# Fitting a helical minibinder to a TrpR-like protein

One target tyrosine stood out in this binding site, sitting on a helix where a histidine and a phenylalanine from the starting binder both leaned against it. The target was the TrpR-like protein YerC/YecD from Candidatus Berkelbacteria, and the binder was a 64-residue miniprotein that faced it with two helices.

Target sequence: MRKIANRWDAEKMDSQFGVLVKLFSECREEKEHKALLSTLLTSSEKAAIAQRLEIIRRLKKGEIYADICLAMGVSSTTITRSLDLYHKNGEHNATFNKLLMDFKYEPRQPKIKSTYRDPQQQNTAGGVREFLRQEARIKKKSSN

Starting binder: SDGYSDEEVYDLMKGAAARASKLMTYAKRAKSPEHHEFYVRLTGNSRRQAQALLNEYNRRRRAQ

The two are predicted to dock like this:
């Protein structure tokens, strides 16, 4: 049995999102954009969008998956999903890429020492065992 | 305490290898040198992770 969502077509989705695009086009000040986003998005949804942006930012700065997993408490699958969206929709958007890299967002301090992010440690038995232990913690945290 | 089973380690290896294959496809399709290099770097990192996981899997099997 197909879900009702599988019967939407691209024209219907475009029409429904067109209102949102028009609302953004009418905002002139940062406070108006913030008010619109706070009206439409839950705290959880805003956090997910912010997480997606930070994942792409870290990847473009040269961080590897293991470092991002440790720093942000996200799975490798979450990173891949964020990157897939960027590849599909974002990589050719010059304005997005410039603003994302120029934005003065300070990343949170990692809770785990940087030595666990050394790619050389992932290529040793000790480094792999530490990586697997940290992935298990992230897996357990995500299921809570 | 909490760890990964041998099968789970192998599954993580397969995931990293599949990710590397996808990223190589993205690199081959890249239209700028910047994005090509970006995806090649990510491919290499994912291949190294997959190899490390395979080595750990093989180590566990030899220990049995």
């Amino acid at each position: 049995m197909r879900k009702i969502a599988n019967r939407w077509d691209a024209e219907k989705m475009d029409s429904q999102f067109g209102v949102l695009v028009k609302l953004f086009s009418e905002c002139r000040e940062e406070k108006e954009h913030k008010a619109l986003l706070s009206t439409l998005l839950t705290s959880s949804e805003k956090a997910a969008i912010a997480q997606r942006l930070e994942i792409i930012r870290r990847l473009k700065k040269g961080e590897i998956y293991a470092d991002i997993c440790l720093a942000m408490g996200v799975s490798s699958t979450t990173i891949t999903r964020s990157l897939d969206l960027y590849h599909k929709n974002g990589e050719h958007n010059a304005t997005f890429n410039k603003l994302l890299m120029d934005f003065k967002y300070e990343p949170r301090q990692p809770k785990i020492k940087s030595t666990y992010r050394d790619p050389q440690q992932q290529n040793t038995a000790g480094g792999v065992r530490e990586f697997l232990r940290q992935e298990a913690r992230i897996k357990k945290k995500s299921s809570n | 305490s909490d760890g990964y089973s041998d099968e789970e380690v192998y599954d993580l290896m397969k995931g990293a290898a599949a990710r590397a294959s996808k990223l190589m496809t993205y690199a081959k399709r890249a239209k700028s040198p910047e994005h090509h290099e970006f995806y090649v770097r990510l491919t290499g990192n994912s291949r190294r992770q997959a190899q490390a996981l395979l080595n750990e899997y093989n180590r566990r099997r030899r220990a049995q």

Every structure here, like every gain, loss or neutral effect, was a computational estimate rather than a measurement. Each candidate was built from the running best and compared with it.

That tyrosine was target Y86. Binder F38 lay against it and target L59, K60 and L83, while binder K22 and Y26 engaged target D84. Elsewhere, binder Y4 and L53 met target L132 on a helix near the target's C-terminus.

## The second helix and the target's C-terminal region

The first candidate, R48L, replaced a second-helix arginine that only brushed target N123. It was predicted to be harmless, but offered no gain and was not kept. The leucine reached target P119, while binder Y4 lost its hydrogen bonds to the target backbone, so the changes may have cancelled out.

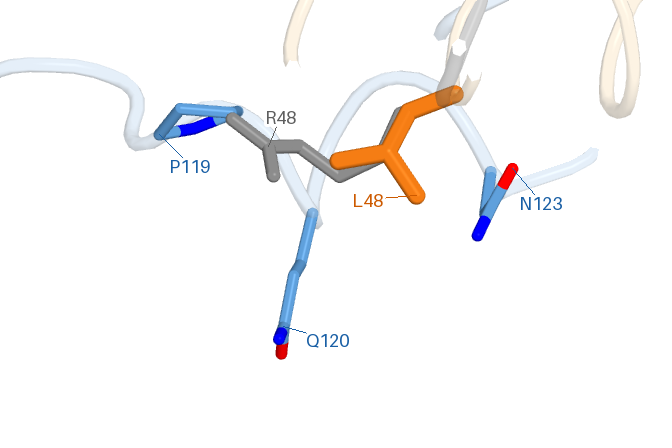
R48L beside target P119, Q120 and N123, with the old side chain in gray, the new one in orange and target residues in blue. The close-ups each come from a single predicted structure, whose polar contacts are dashed; only those that persist from model to model count as bonds in the text.

Next door, Q49E put a charge on a side chain that had rested against target F131. This was predicted to be helpful, and it became the running best. The glutamate only grazed target Y65 and N123, and binder V9 gained contact with target L132. These sparse contacts did not clearly explain the gain.

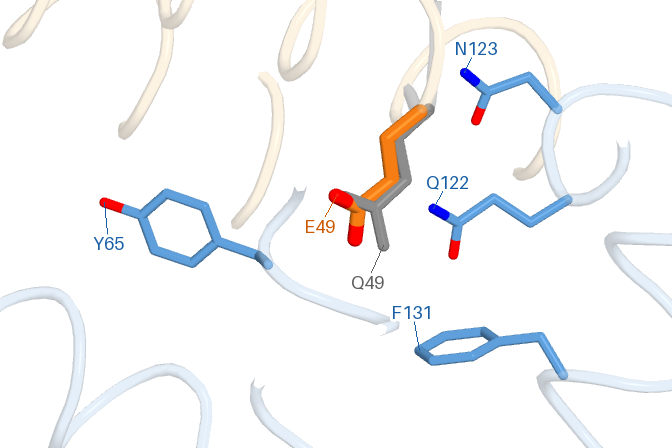
Q49E with target Y65, Q122, N123 and F131.

L12Y/R29N changed two first-helix residues: L12 had scarcely reached target L132, and R29 had no lasting target contact. The pair was predicted to be very helpful, and both were carried forward. Y12 settled against target F131 and L132 and hydrogen-bonded to E135, while N29 stayed unengaged. A tyrosine's ring and hydroxyl suit a greasy patch with an acidic edge, making Y12 the likelier contributor, although neither replacement was tested alone.

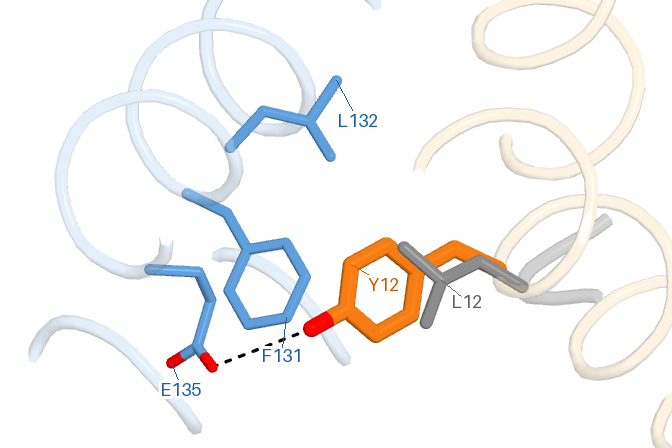
L12Y with target F131, L132 and E135.

Late in the second helix, E56W replaced a glutamate lying loosely beside target R129 and L132. Predicted to be harmful, it was dropped. The tryptophan only skimmed target T124, the binder shifted, and the salt bridge from binder E8 to target K139 disappeared. The bulky ring may have disturbed the fit without finding a pocket.

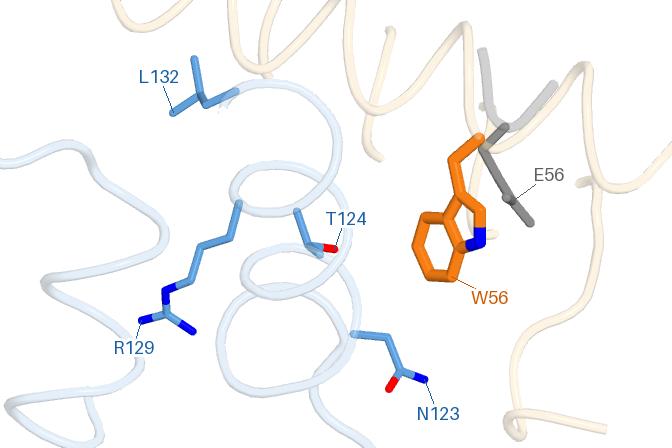
E56W with target N123, T124, R129 and L132.

## Around target Y86 and the edges of the site

H35D altered an early second-helix histidine that had touched target Y86 and E91 and hydrogen-bonded to Y86. The replacement was predicted to be helpful and joined the running best. D35 kept the Y86 bond and added one to target N93, while binder E34 gained one to target N97. The short carboxylate probably suited these hydrogen-bond donors well enough to outweigh bonds lost elsewhere.

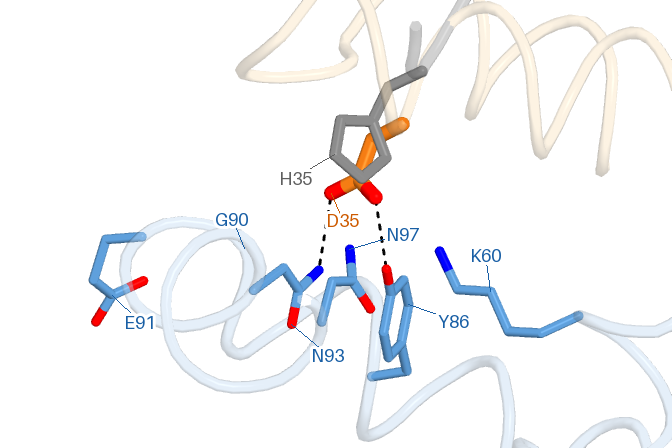
H35D among target K60, Y86, G90, E91, N93 and N97.

E34D/E49A shortened two binder glutamates. E34 had been bonded to target N97, and E49 by now lay against target I64 and Y65, hydrogen-bonding to the backbone of Y65 and A66. Together they were predicted to be harmful, and neither was kept. D34 had no stable partner, and A49 merely brushed the target loop around Q122. Both plausibly lacked the necessary reach, but their effects could not be separated.

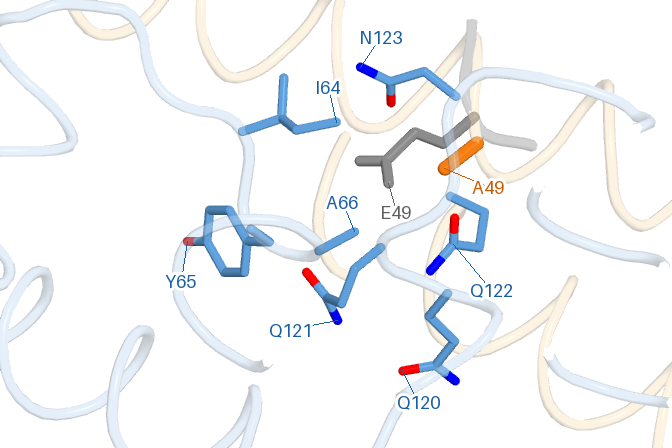
E49A with target I64, Y65, A66 and Q120 through N123.

Y4I/Y26H exchanged two tyrosines. Y4, in the binder's opening loop, had touched target L132, R133 and A136, while first-helix Y26 had bonded to target D84 and leaned on H87. The combination was predicted to be harmless, leaving the running best unchanged. I4 met target E135 and A136, and H26 hydrogen-bonded to both D84 and H87, so each may have covered much of its predecessor's role.

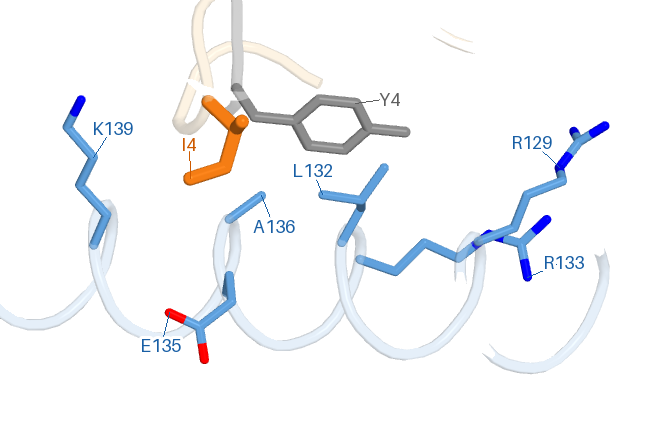
Y4I with target R129, L132, R133, E135, A136 and K139.

## Between target Y65 and F131

S46F enlarged a second-helix serine that had made only glancing contact with target Y65. It was predicted to be very harmful and was discarded. The phenylalanine did press against Y65, but binder R19 lost its own contact there, and binder E8 and V9 lost their hold on target K139 and L132. The ring probably crowded an occupied space.

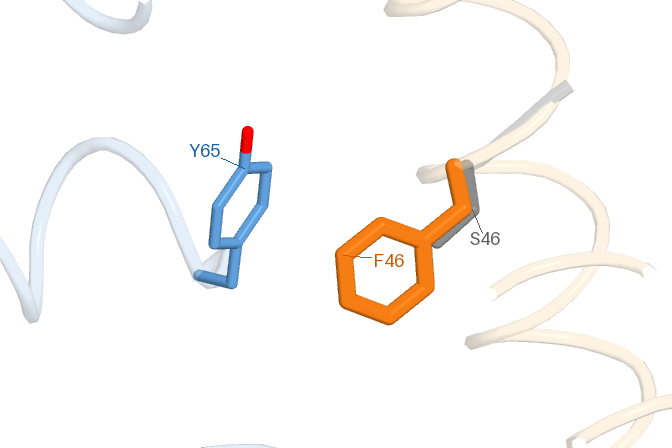
S46F beside target Y65, with the old binder overlaid on the new pose.

Farther along that helix, L53M replaced a leucine nestled against target V128 and L132. This one was predicted to be harmless and was not adopted. Methionine kept V128 and traded L132 for F131, apparently an even exchange of nonpolar contacts.

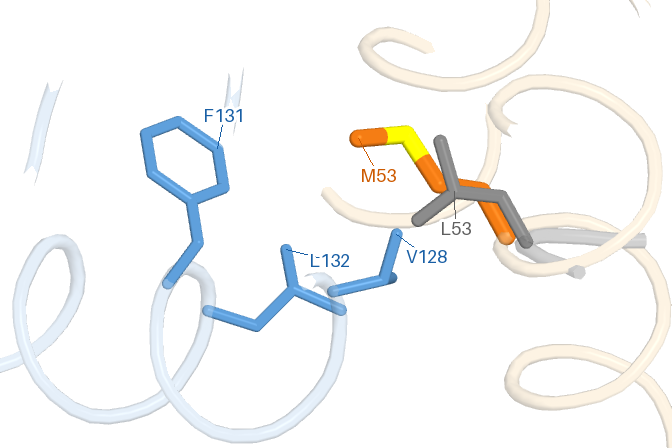
L53M with target V128, F131 and L132.

R48A trimmed the binder arginine at the fringe of target Q122 and T124. Its loss was predicted to be harmless, and the running best stood. Alanine only grazed T124. Together with R48L, this suggested that position 48 contributed little.

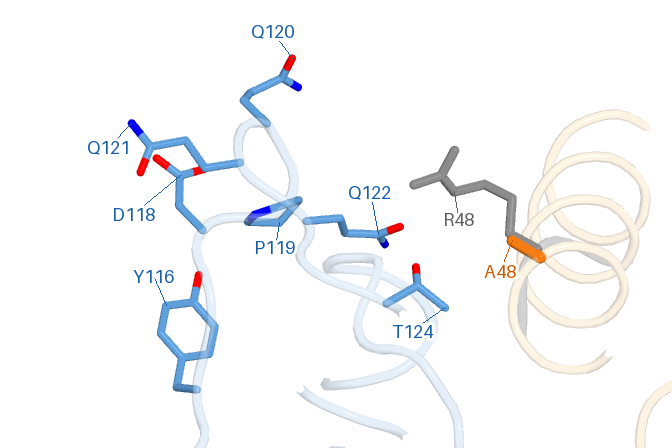
R48A near the target stretch that includes P119, Q122 and T124.

E49H put a ring in place of the glutamate bonded to the backbone of target Y65 and A66. The candidate was predicted to be very harmful and was set aside. Histidine lay against target F131 instead, without those bonds. A carboxylate readily accepts hydrogen bonds from backbone NH groups, a role the ring apparently could not fill here.

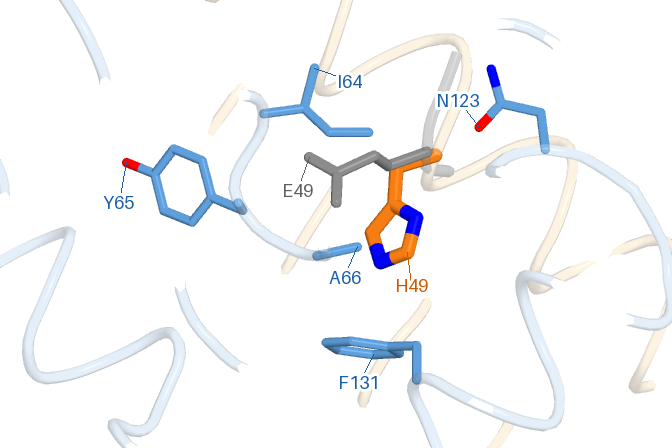
E49H with target I64, Y65, A66, N123 and F131.

On the first helix, R19M replaced the arginine resting on target Y65. The swap was predicted to be very harmful, so R19 stayed. Methionine touched target Y65, I79 and T80, but the binder moved: Y4 left target L132 and R133, and E8 lost its salt bridge. The extra local contact seemed to come at the cost of the wider arrangement.

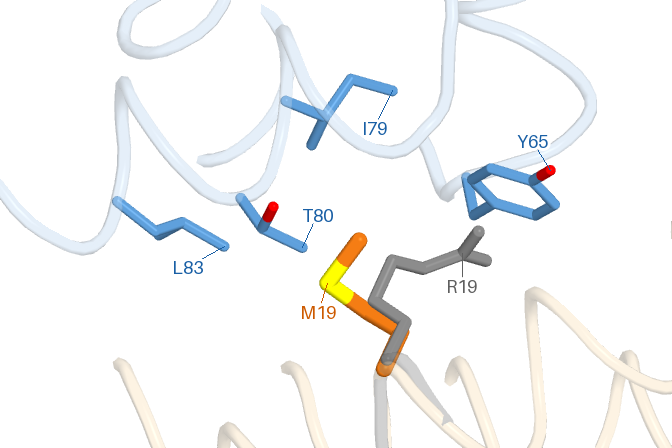
R19M with target Y65, I79, T80 and L83, the old binder overlaid on the new pose.

E49R reversed the charge of the glutamate held against target I64, Y65 and A66. It was predicted to be harmful and was not retained. Arginine met target F131 and hydrogen-bonded to N123 and the Q122 backbone. Those substitute bonds may explain why it cost less than histidine.

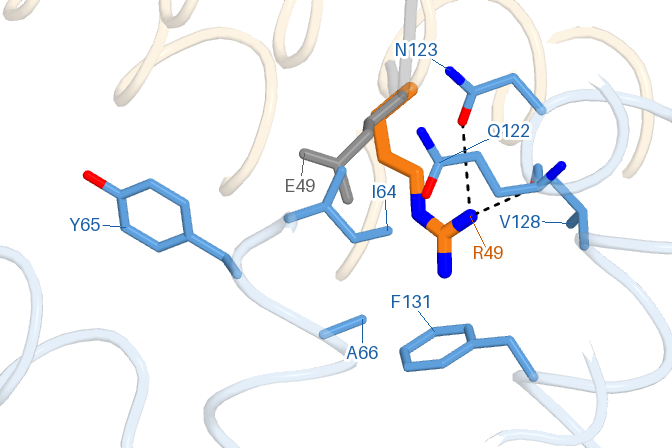
E49R with target I64, Y65, A66, Q122, N123, V128 and F131.

## The patches around target L83 and L132

Y39Q replaced a second-helix tyrosine that lay across target L83, Y86 and H87 and hydrogen-bonded to H87. Predicted to be very harmful, it was rejected. Glutamine hardly reached L83 and Y86, and binder E34 lost its grip on target N97. A flexible amide probably could not replace the ring's broad surface.

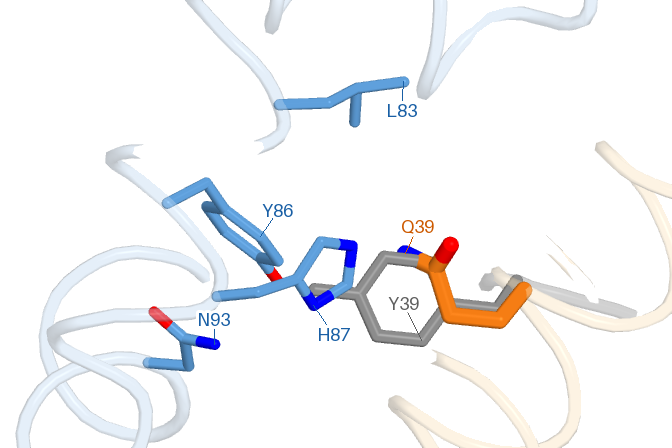
Y39Q with target L83, Y86, H87 and N93.

Y12W enlarged the first-helix ring that covered target F131, L132 and E135 and bonded to E135. The change was predicted to be harmless, and tyrosine remained. Tryptophan covered the same residues without the hydrogen bond, suggesting that aromatic surface mattered more than the hydroxyl.

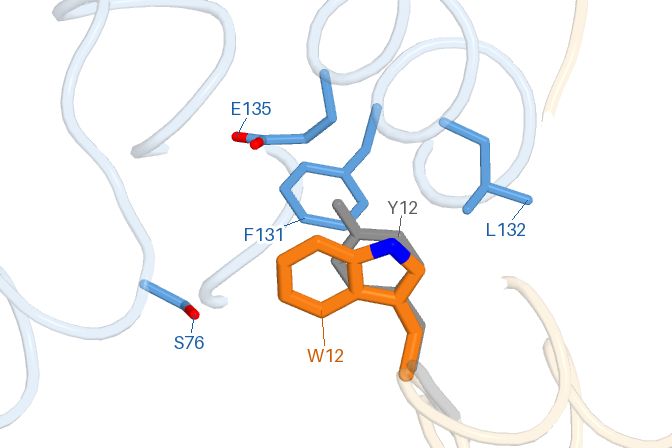
Y12W with target S76, F131, L132 and E135.

L53V shortened the binder leucine contacting target V128 and L132. Valine was predicted to be harmless but was not carried forward. It touched both residues only faintly, so close packing here seemed dispensable, consistent with the tolerance for methionine.

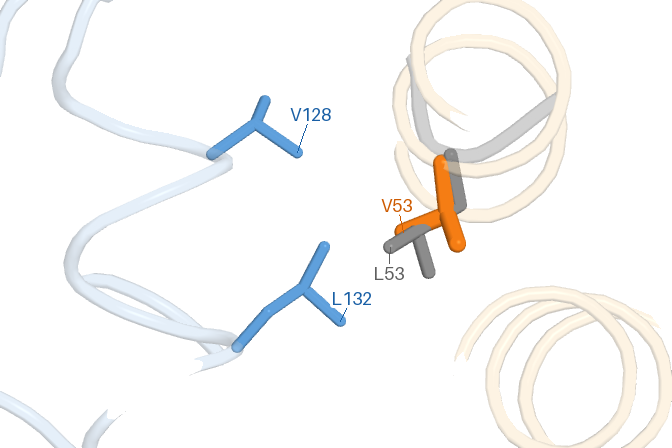
L53V with target V128 and L132.

G3I added a side chain in the binder's opening loop, where glycine had just skimmed target A136. It was predicted to be harmless, and the running best was retained. Isoleucine found no persistent partner, probably because this position lay outside the main interface.

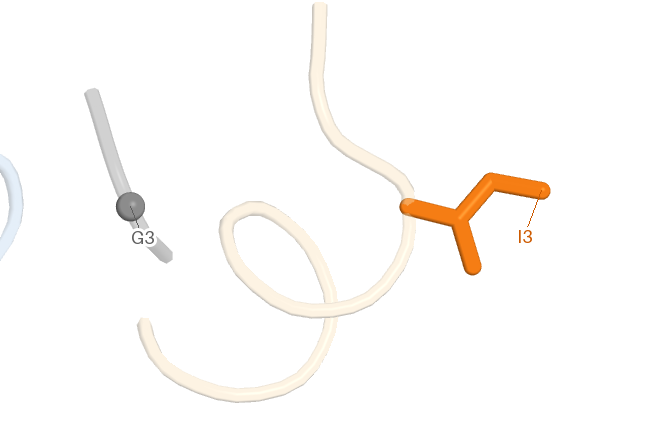
G3I with the old binder overlaid on the new pose and no target residue near enough to draw.

## The interface as a whole

The overall best design carried L12Y/R29N/H35D/Q49E and was predicted to be far better than the start, with a confidently modelled interface.

Final binder: SDGYSDEEVYDYMKGAAARASKLMTYAKNAKSPEDHEFYVRLTGNSRREAQALLNEYNRRRRAQ

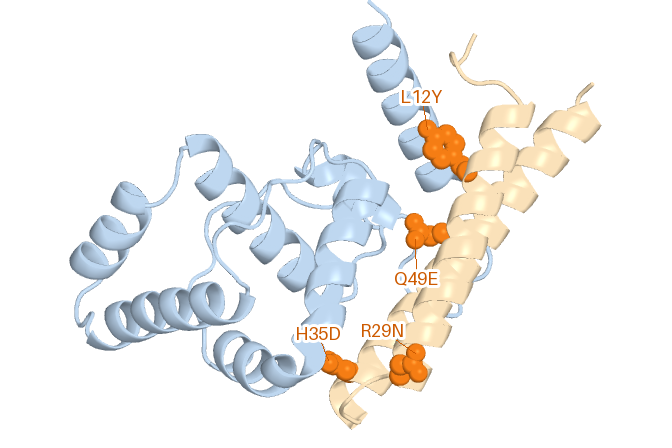
The final complex, with the target in pale blue, the binder in pale orange and the replaced side chains as orange spheres.

The predictions favored aromatic side chains on two target patches. Binder Y39 covered target L83, Y86 and H87, alongside the untested F38 and L42, while tyrosine or tryptophan at binder position 12 covered target F131 and L132. They also favored well-placed acids: aspartate at 35 for target Y86 and N93, and glutamate at 49 for the backbone of target Y65 and A66. Glutamate at 34 reached target N97, though its value was never isolated, and arginine at 19, beside target Y65, was preferred to methionine.

Binder positions 3, 48 and 53 tolerated the replacements tried, as did 4 and 26 together. The predictions argued against large rings at 46 and 56, giving up the ring at 39, and removing the carboxylate at 49. A new local contact was a poor bargain when it displaced those holding the rest of the modelled interface together.